Target, interleukin-1 from Iguania (possibly a single domain): MEMTVEMKPKKSIAEEMADLFHEFPNPKDTVTTAELAKPWNYQIWDLSQKYLSLSNNTLVAAPKGSNSPEEVLAVVPNRGFENSSSTIFPIFMGLQDGNRVLSCIETGAQPQISIMEEGIMKLYKNVQPFKNFTFLNHPEDSQQTCSFESAAFPGWFLSTSTEPNKPIGLSRKGGAEIATFYFIKK

Starting design, a 63-residue minibinder: MAEELTEEEKEEYLRALEEVVEEYRKKYGEPKESYYEMLAFLAASRFGKLGAFLEFYYELEKQ

Computed backbone of the complex, before any changes:
């Protein structure tokens, strides 16, 4: 039997998401004191270990070992999106500057990801569904992986191309694009 | 104190909303009707009275 004082049980993504929602109570509760909540930071890599990098205001998936700067995502809960599942977590995701957020919009034949200038904490504080800014996080039970379903476009998931350095997008599961991600709290 | 909007603030908001809609149109094309809640929020977030501006927007939508 091995006992280490410094070791803590590893939390699943689902447990981390539950903790996130606990730290960010529903803003409809008007009693707030000296609390200073800040977005949580998440490292995100697809199953082929490509990471997100910002290029000309567009997030692309860069291969492991590239010299491109890694984007770590700011994450807060969406307390305005009604969700009956205890295993699916509505969230907002954005850049670490706190002023640019990921959105799902349709501009042609299919939905796409766009980065919009908006304060991620403003989205959290203004308790509304905000479906175009909302991703439904679907954690995997036995792995530190998850998927991100667009709330505005049910059945469409955050995805990366199998080709390097292509923009992130939305796709249906079961296609050629990668829709499963490692999601690691920083 | 309750937040209140002056007539000037209402006019500024409507101009900002028109600007945000036009910016969207240039980048992405004509917005779907369902997107106007998002665009109203983007315009209102430019002001310190965000909640009051969103309530003003929703009252206009009822008309």
């Amino acid at each position: 039997m091995e006992m280490t004082v410094e070791m803590k049980p590893k939390k699943s993504i689902a447990e981390e998401m539950a903790d996130l929602f606990h730290e960010f109570p529903n803003p409809k509760d008007t009693v707030t004191t000296a609390e200073l909540a800040k977005p949580w930071n998440y490292q995100i890599w697809d199953l082929s270990q490509k990471y997100l990098s910002l290029s000309n205001n567009t997030l692309v998936a860069a291969p492991k070992g590239s010299n491109s700067p890694e984007e770590v995502l700011a994450v807060v809960p969406n307390r305005g999106f009604e969700n009956s599942s205890s295993t699916i977590f509505p969230i907002f995701m954005g850049l670490q500057d706190g002023n640019r957020v990921l959105s799902c919009i349709e501009t042609g034949a299919q939905p796409q990801i766009s980065i919009m200038e908006e304060g991620i904490m403003k989205l959290y504080k203004n308790v509304q569904p905000f479906k175009n800014f909302t991703f439904l996080n679907h954690p995997e039970d036995s792995q530190q992986t998850c998927s991100f379903e667009s709330a505005a476009f049910p059945g469409w998931f955050l995805s990366t191309s199998t080709e390097p350095n292509k923009p992130i997008g939305l796709s249906r599961k079961g296609g050629a694009e990668i829709a499963t991600f490692y999601f690691i709290k920083k | 104190m309750a937040e209140e909007l002056t007539e000037e603030e209402k006019e500024e908001y409507l101009r900002a909303l028109e600007e945000v809609v036009e910016e969207y149109r240039k980048k992405y094309g004509e917005p779907k009707e369902s997107y106007y809640e998002m665009l109203a929020f983007l315009a209102a977030s430019r002001f310190g009275k965000l909640g009051a501006f969103l309530e003003f927007y929703y009252e206009l939508e009822k008309q």

The target's site combines hydrophobic residues (Ile105, Met116, Leu123, Phe130, Phe133) with polar ones (Glu106, Glu118, Lys122, Asn126, Gln128, Asn132). The binder meets it with three helices and a loop. Below, every residue numbered above 100 is the target's, and every mutation is the binder's.

All structures and binding outcomes here come from computation, not experiment. Each variant is built on and compared with the template, the best design so far.

## Variant 1: Y35N

Tyr35, in helix 2, rests against target Ile105 and Asn132 and hydrogen-bonds to the Glu106 backbone. What does Y35N do?

Prediction: The variant ranks about level with the template, which stays. Asn35 only grazes Ile105 and Glu106, while binder Tyr24 picks up the backbone hydrogen bond, possibly offsetting the loss.

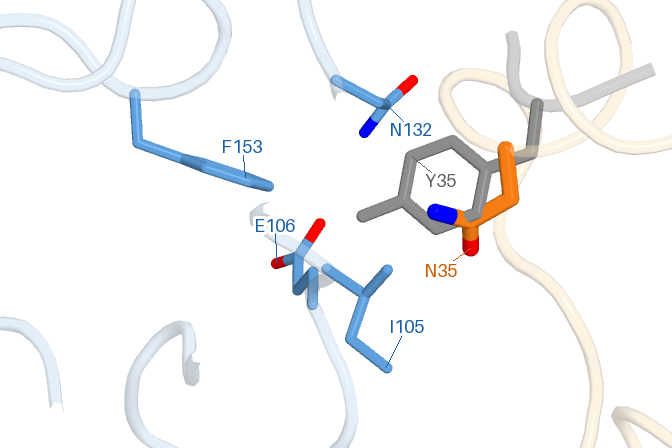
Y35N beside target Ile105, Glu106 and Asn132, with the old side chain gray, the new one orange and target residues blue. In every panel, a dashed line is a polar contact in that particular model; some don't hold up in repeat predictions, and the text doesn't count them.

## Variant 2: Y28L/K32N

Tyr28, in helix 1, touches target Ile105, Thr107 and Ser114, hydrogen-bonding to the last. Loop residue Lys32 forms a salt bridge with Glu106. How does Y28L/K32N fare?

Prediction: It ranks far lower, with no reliable binding pose. Losing the ring, its hydroxyl or the positive charge could each contribute.

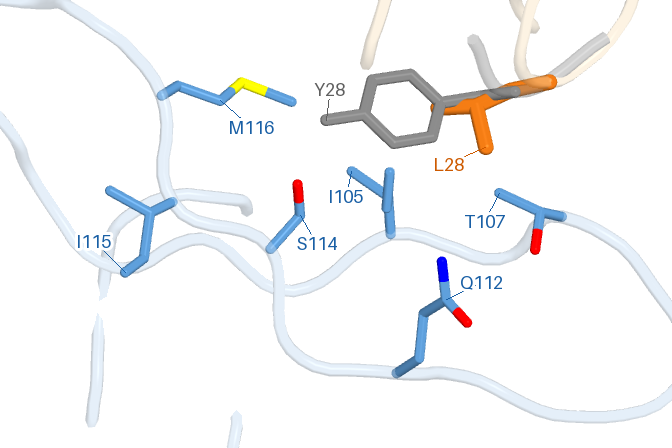
Y28L, overlaid on the template's pose, near target Ile105, Thr107 and Ser114.

## Variant 3: E37G/L50F

Glu37, in helix 2, just brushes target Gln128, and Leu50, in helix 3, leans on Asn126. What follows from E37G/L50F?

Prediction: Modelled binding is much weaker, and the binder's placement is uncertain. Glycine may loosen the helix, or phenylalanine may be too bulky beside Asn126.

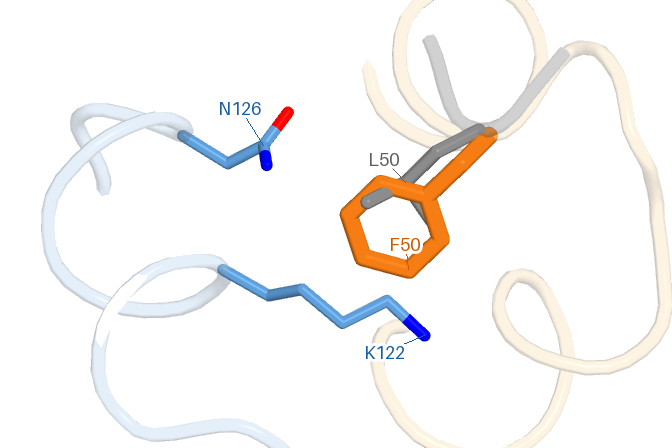
L50F with target Lys122 and Asn126.

## Variant 4: K26E/Y35S

Lys26, in helix 1, makes no lasting target contact, whereas Tyr35 meets Ile105, Glu106 and Asn132. Does K26E/Y35S change the ranking?

Prediction: The ranking hardly moves, and the template is kept. Ser35 scarcely reaches Asn132 and the Lys32 salt bridge disappears. New packing of binder Phe41 against Phe133 and Leu54 against Phe130 may compensate.

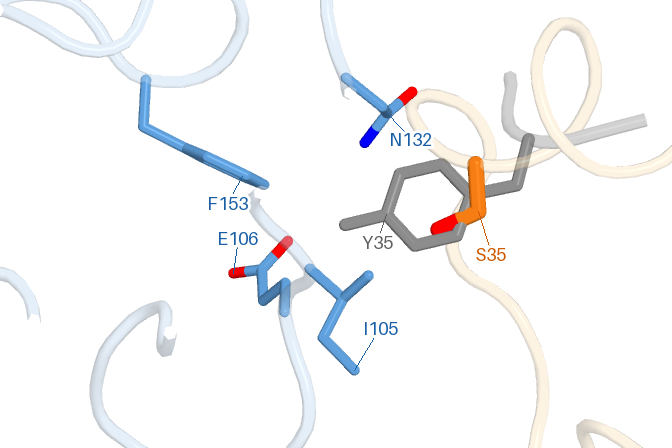
Y35S with target Ile105, Glu106 and Asn132.

## Variant 5: E37P/S45F

In helix 2, Glu37 skims target Gln128, while Ser45 hydrogen-bonds to Glu118 and, through its backbone, to Lys122. What happens with E37P/S45F?

Prediction: The variant ranks much lower and yields no trustworthy pose. Proline tends to break helices, and phenylalanine puts a large nonpolar ring between charged residues, so either could be responsible.

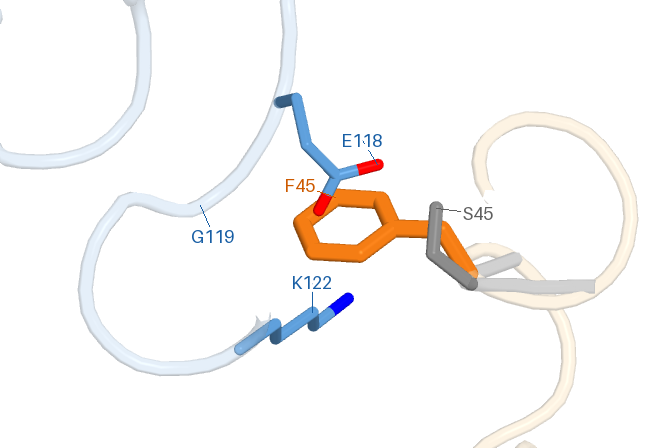
S45F, overlaid on the template's pose, near target Glu118 and Lys122.

## Variant 6: E37N/M38R

Met38, in helix 2, nestles against target Met116, Asn132 and Phe133, while Glu37 lies at the edge of Gln128. How does E37N/M38R compare?

Prediction: Expected binding is far weaker, and no convincing complex emerges. Placing arginine's charge in a largely hydrophobic patch is a likely cause, although M38R is not tested alone.

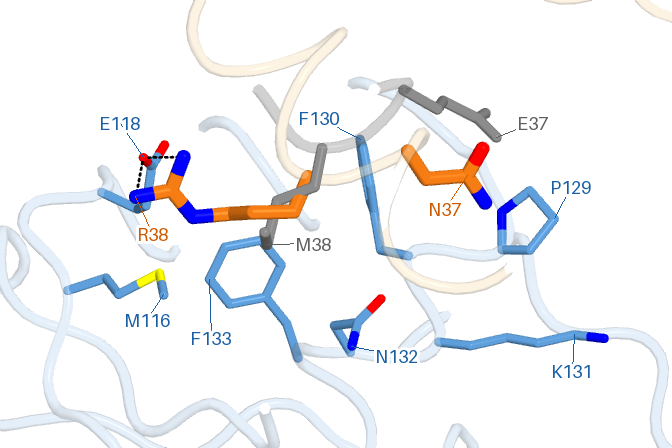
E37N/M38R with target Met116, Phe130, Asn132 and Phe133.

## Variant 7: Y35T/F41Y

Phe41, in helix 2, contacts target Glu118, Lys122, Leu123, Asn126 and Phe130. Tyr35 meets Ile105, Glu106 and Asn132. Where does Y35T/F41Y rank?

Prediction: It ranks far lower, without a dependable pose. Threonine's branched side chain may strain the helix, or the added hydroxyl at 41 may fit poorly in this template.

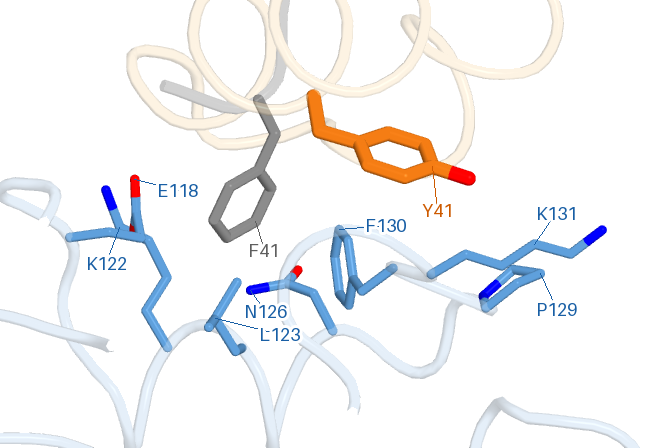
F41Y among target Glu118, Leu123, Asn126 and Phe130.

## Variant 8: Y35D

Tyr35 lies against target Ile105 and Asn132 and bonds to the Glu106 backbone. What comes of Y35D, which puts a short acid there?

Prediction: The modelled interface improves, and this variant becomes the template. Asp35 hydrogen-bonds to Asn132. Binder Tyr28 now reaches Met116, and Glu37 touches Phe130 and bonds to its backbone. The binder may settle differently, though smaller size alone is an unlikely explanation, since the asparagine and serine variants bring no gain.

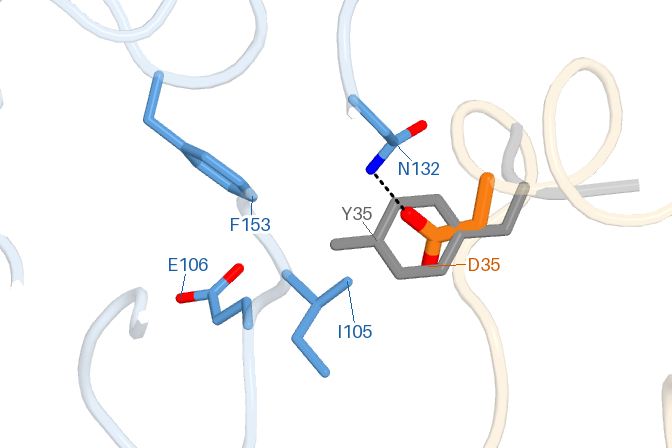
Y35D with target Ile105, Glu106 and Asn132.

## Variant 9: Y24F/L50S

In this template, Tyr24 of helix 1 only grazes target Ile105 and Glu106, and Leu50 rests on Lys122 and Asn126. What does Y24F/L50S do?

Prediction: Computed binding is stronger, and both mutations carry forward. Phe24 packs against Ile105, Thr107 and Met116, while Ser50 hydrogen-bonds to Asn126. Binder Lys32 trades its salt bridge for contact with Thr107 and a bond to the Gly108 backbone. A plain ring plausibly suits the hydrophobic patch, and a hydroxyl the polar edge, but their contributions cannot be separated.

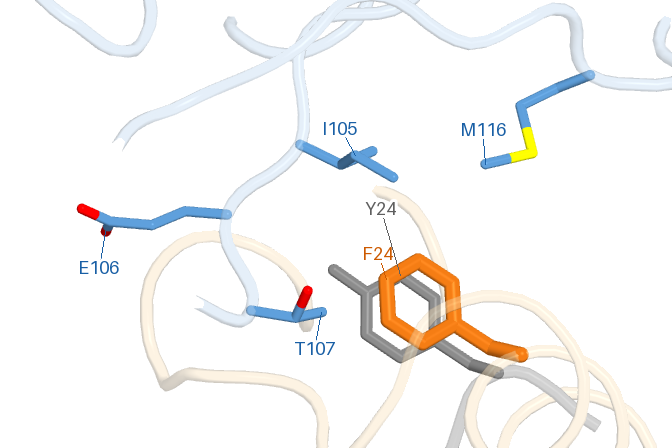
Y24F with target Ile105, Thr107 and Met116.

## Variant 10: D35Y

Asp35 now touches target Ile105 and Glu106 and bonds to the Glu106 backbone. What if D35Y restores the original tyrosine?

Prediction: The modelled interface deteriorates sharply, so Asp35 stays. Tyr35 keeps the backbone bond and contacts Ile105, Asn132 and Phe153. Some starting contacts return, while binder Phe24 and Lys32 leave Thr107. The ring may disturb the newer arrangement, but the contacts do not explain so large a drop.

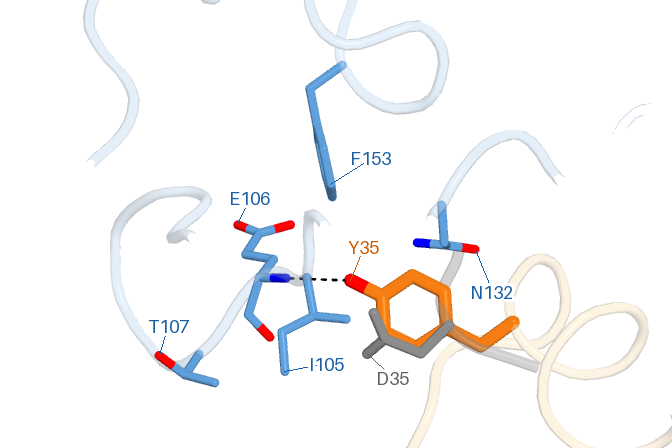
D35Y with target Ile105, Glu106, Asn132 and Phe153.

## Variant 11: F24G/K32H

Phe24 covers target Ile105, Thr107 and Met116, while Lys32 lies along Glu106 and Thr107 and bonds to Gly108. How does F24G/K32H fare?

Prediction: It ranks far lower, and the binder cannot be placed with confidence. Glycine removes the ring and may destabilize helix 1, while histidine may lack lysine's reach.

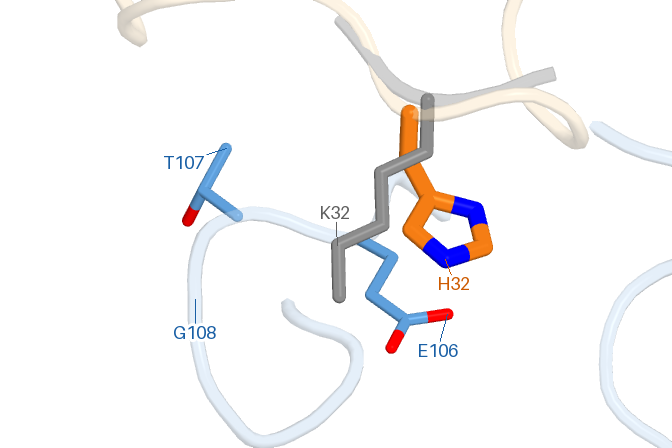
K32H with target Glu106, Thr107 and Gly108.

## Variant 12: K27T/S45N

Lys27, in helix 1, has no persistent target contact. Ser45 hydrogen-bonds to Glu118 and Lys122. What is the effect of K27T/S45N?

Prediction: Modelled binding is much weaker. Asn45 bonds only to Glu118, and binder Phe41 and Leu42 lose contact with Asn126 and Met116, respectively. Asparagine may be too large here, although Thr27, still without steady target contact, could also weaken its helix.

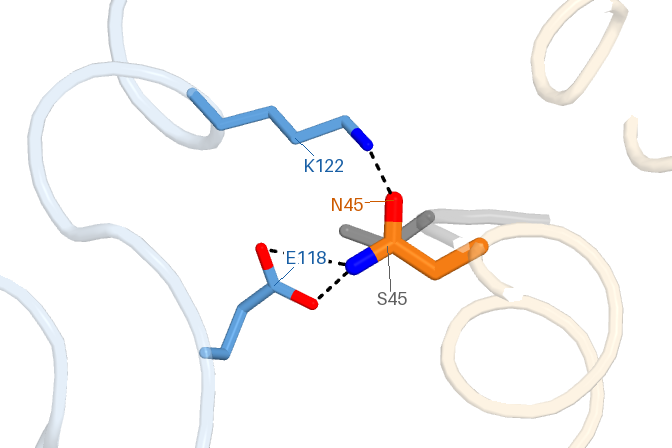
S45N with target Glu118 and Lys122.

## Variant 13: Y58R/E61M

In this template, neither Tyr58 nor Glu61 of helix 3 touches the target consistently. How does Y58R/E61M compare?

Prediction: The variant ranks higher and becomes the template. Arg58 hydrogen-bonds to target Gln128, which binder Leu54 now also touches, while Met61 finds no steady partner. Arginine's long, hydrogen-donating side chain is a plausible reason, but an indirect effect of E61M remains possible.

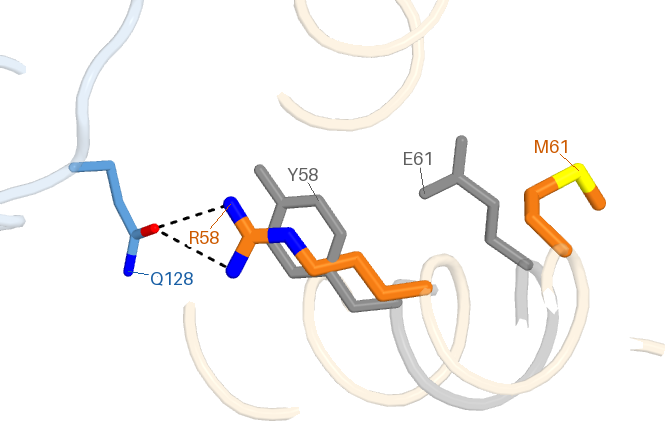
Y58R/E61M with target Gln128.

## Variant 14: Y28I/F41Y

Tyr28 contacts target Ile105, Ser114 and Met116, and its backbone bonds to Thr107. Phe41 sits among Glu118, Leu123, Asn126 and Phe130. Where does Y28I/F41Y rank?

Prediction: It ranks about the same, and neither mutation is kept. Ile28 touches only Ile105, while Tyr41 retains most of the ring's packing and hydrogen-bonds to Glu118 and Asn126. Gains and losses may cancel. Tyrosine can therefore be accommodated at 41, suggesting that variant 7 suffers from Thr35 or its different background.

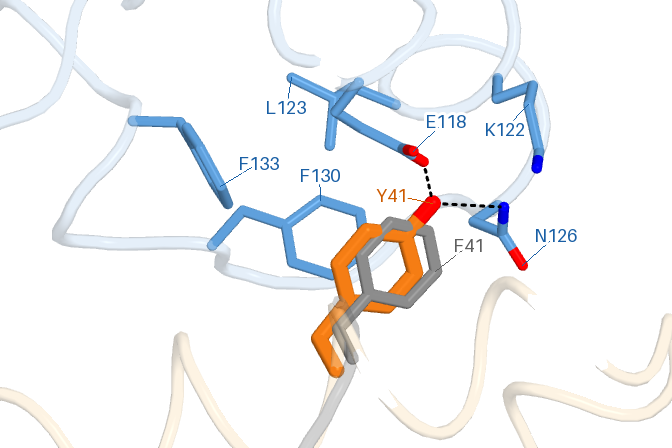
F41Y among target Glu118, Leu123, Asn126 and Phe130.

## Variant 15: K32A/D35A

Lys32 engages the target loop from Glu106 to Gly108, and Asp35 touches Glu106 and bonds to its backbone. What happens with K32A/D35A?

Prediction: The modelled interface deteriorates greatly. Ala32 touches only Glu106, Ala35 brushes Asn132, and binder Ser34 loses its contacts with Glu106, Asn132 and Phe153. One or both of the replaced side chains probably help hold this segment against the target.

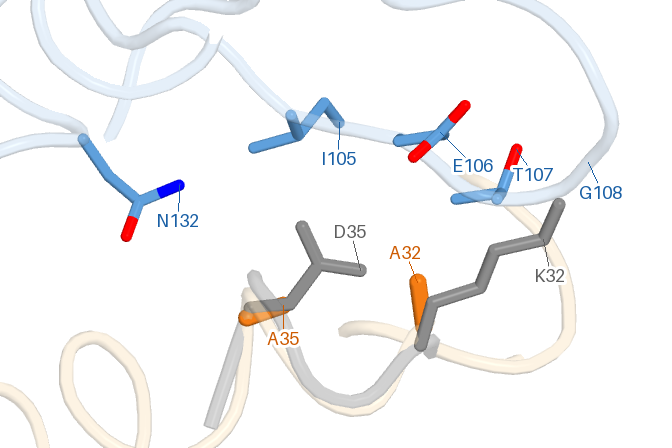
K32A/D35A with target Glu106, Thr107, Gly108 and Asn132.

## Variant 16: F41I

The Phe41 ring spans target Glu118, Leu123, Asn126 and Phe130. What does F41I do?

Prediction: Expected binding is far weaker. Ile41 meets only Gln128 and Phe130, and binder Ser45 loses its bonds to Lys122. Though hydrophobic, isoleucine seems to lack the reach and flat shape that phenylalanine and tyrosine share.

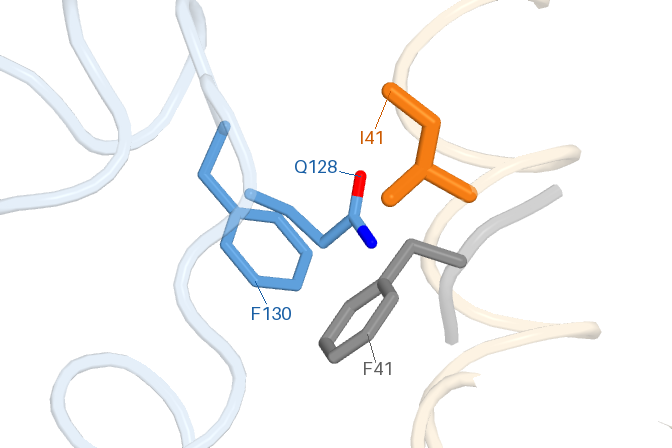
F41I near target Gln128 and Phe130, with the template overlaid on the variant's pose.

## What does this target want from a binder?

The best design is variant 13, which carries Y24F/Y35D/L50S/Y58R/E61M. It ranks far higher than the starting design, and its interface is predicted with confidence.

Final sequence: MAEELTEEEKEEYLRALEEVVEEFRKKYGEPKESDYEMLAFLAASRFGKSGAFLEFYRELMKQ

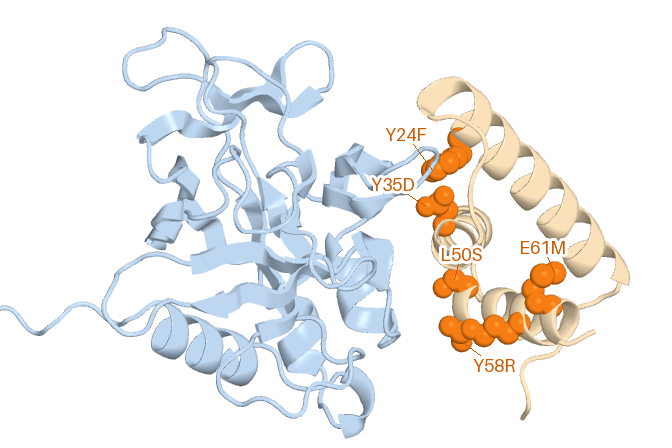
The final complex, with the target pale blue, the binder pale orange and side chains that differ from the start as orange spheres.

The predictions favor a hydrophobic center, with binder Phe24, Tyr28, Met38 and Leu42 together covering target Ile105, Met116 and Phe133, and an aromatic ring at 41 against Leu123 and Phe130.

Around that center they favor polar side chains of suitable length. Lys32, Ser34 and Asp35 hold the target's Glu106 loop, a small Ser45 bridges Glu118 and Lys122, Ser50 meets Asn126, and a long Arg58 reaches Gln128.

The clearest things to avoid are isoleucine at 41 and a return to tyrosine at 35. Paired mutations also argue, less directly, against charge at 38, larger side chains at 45, phenylalanine at 50, replacing Lys32, and glycine or proline within the helices.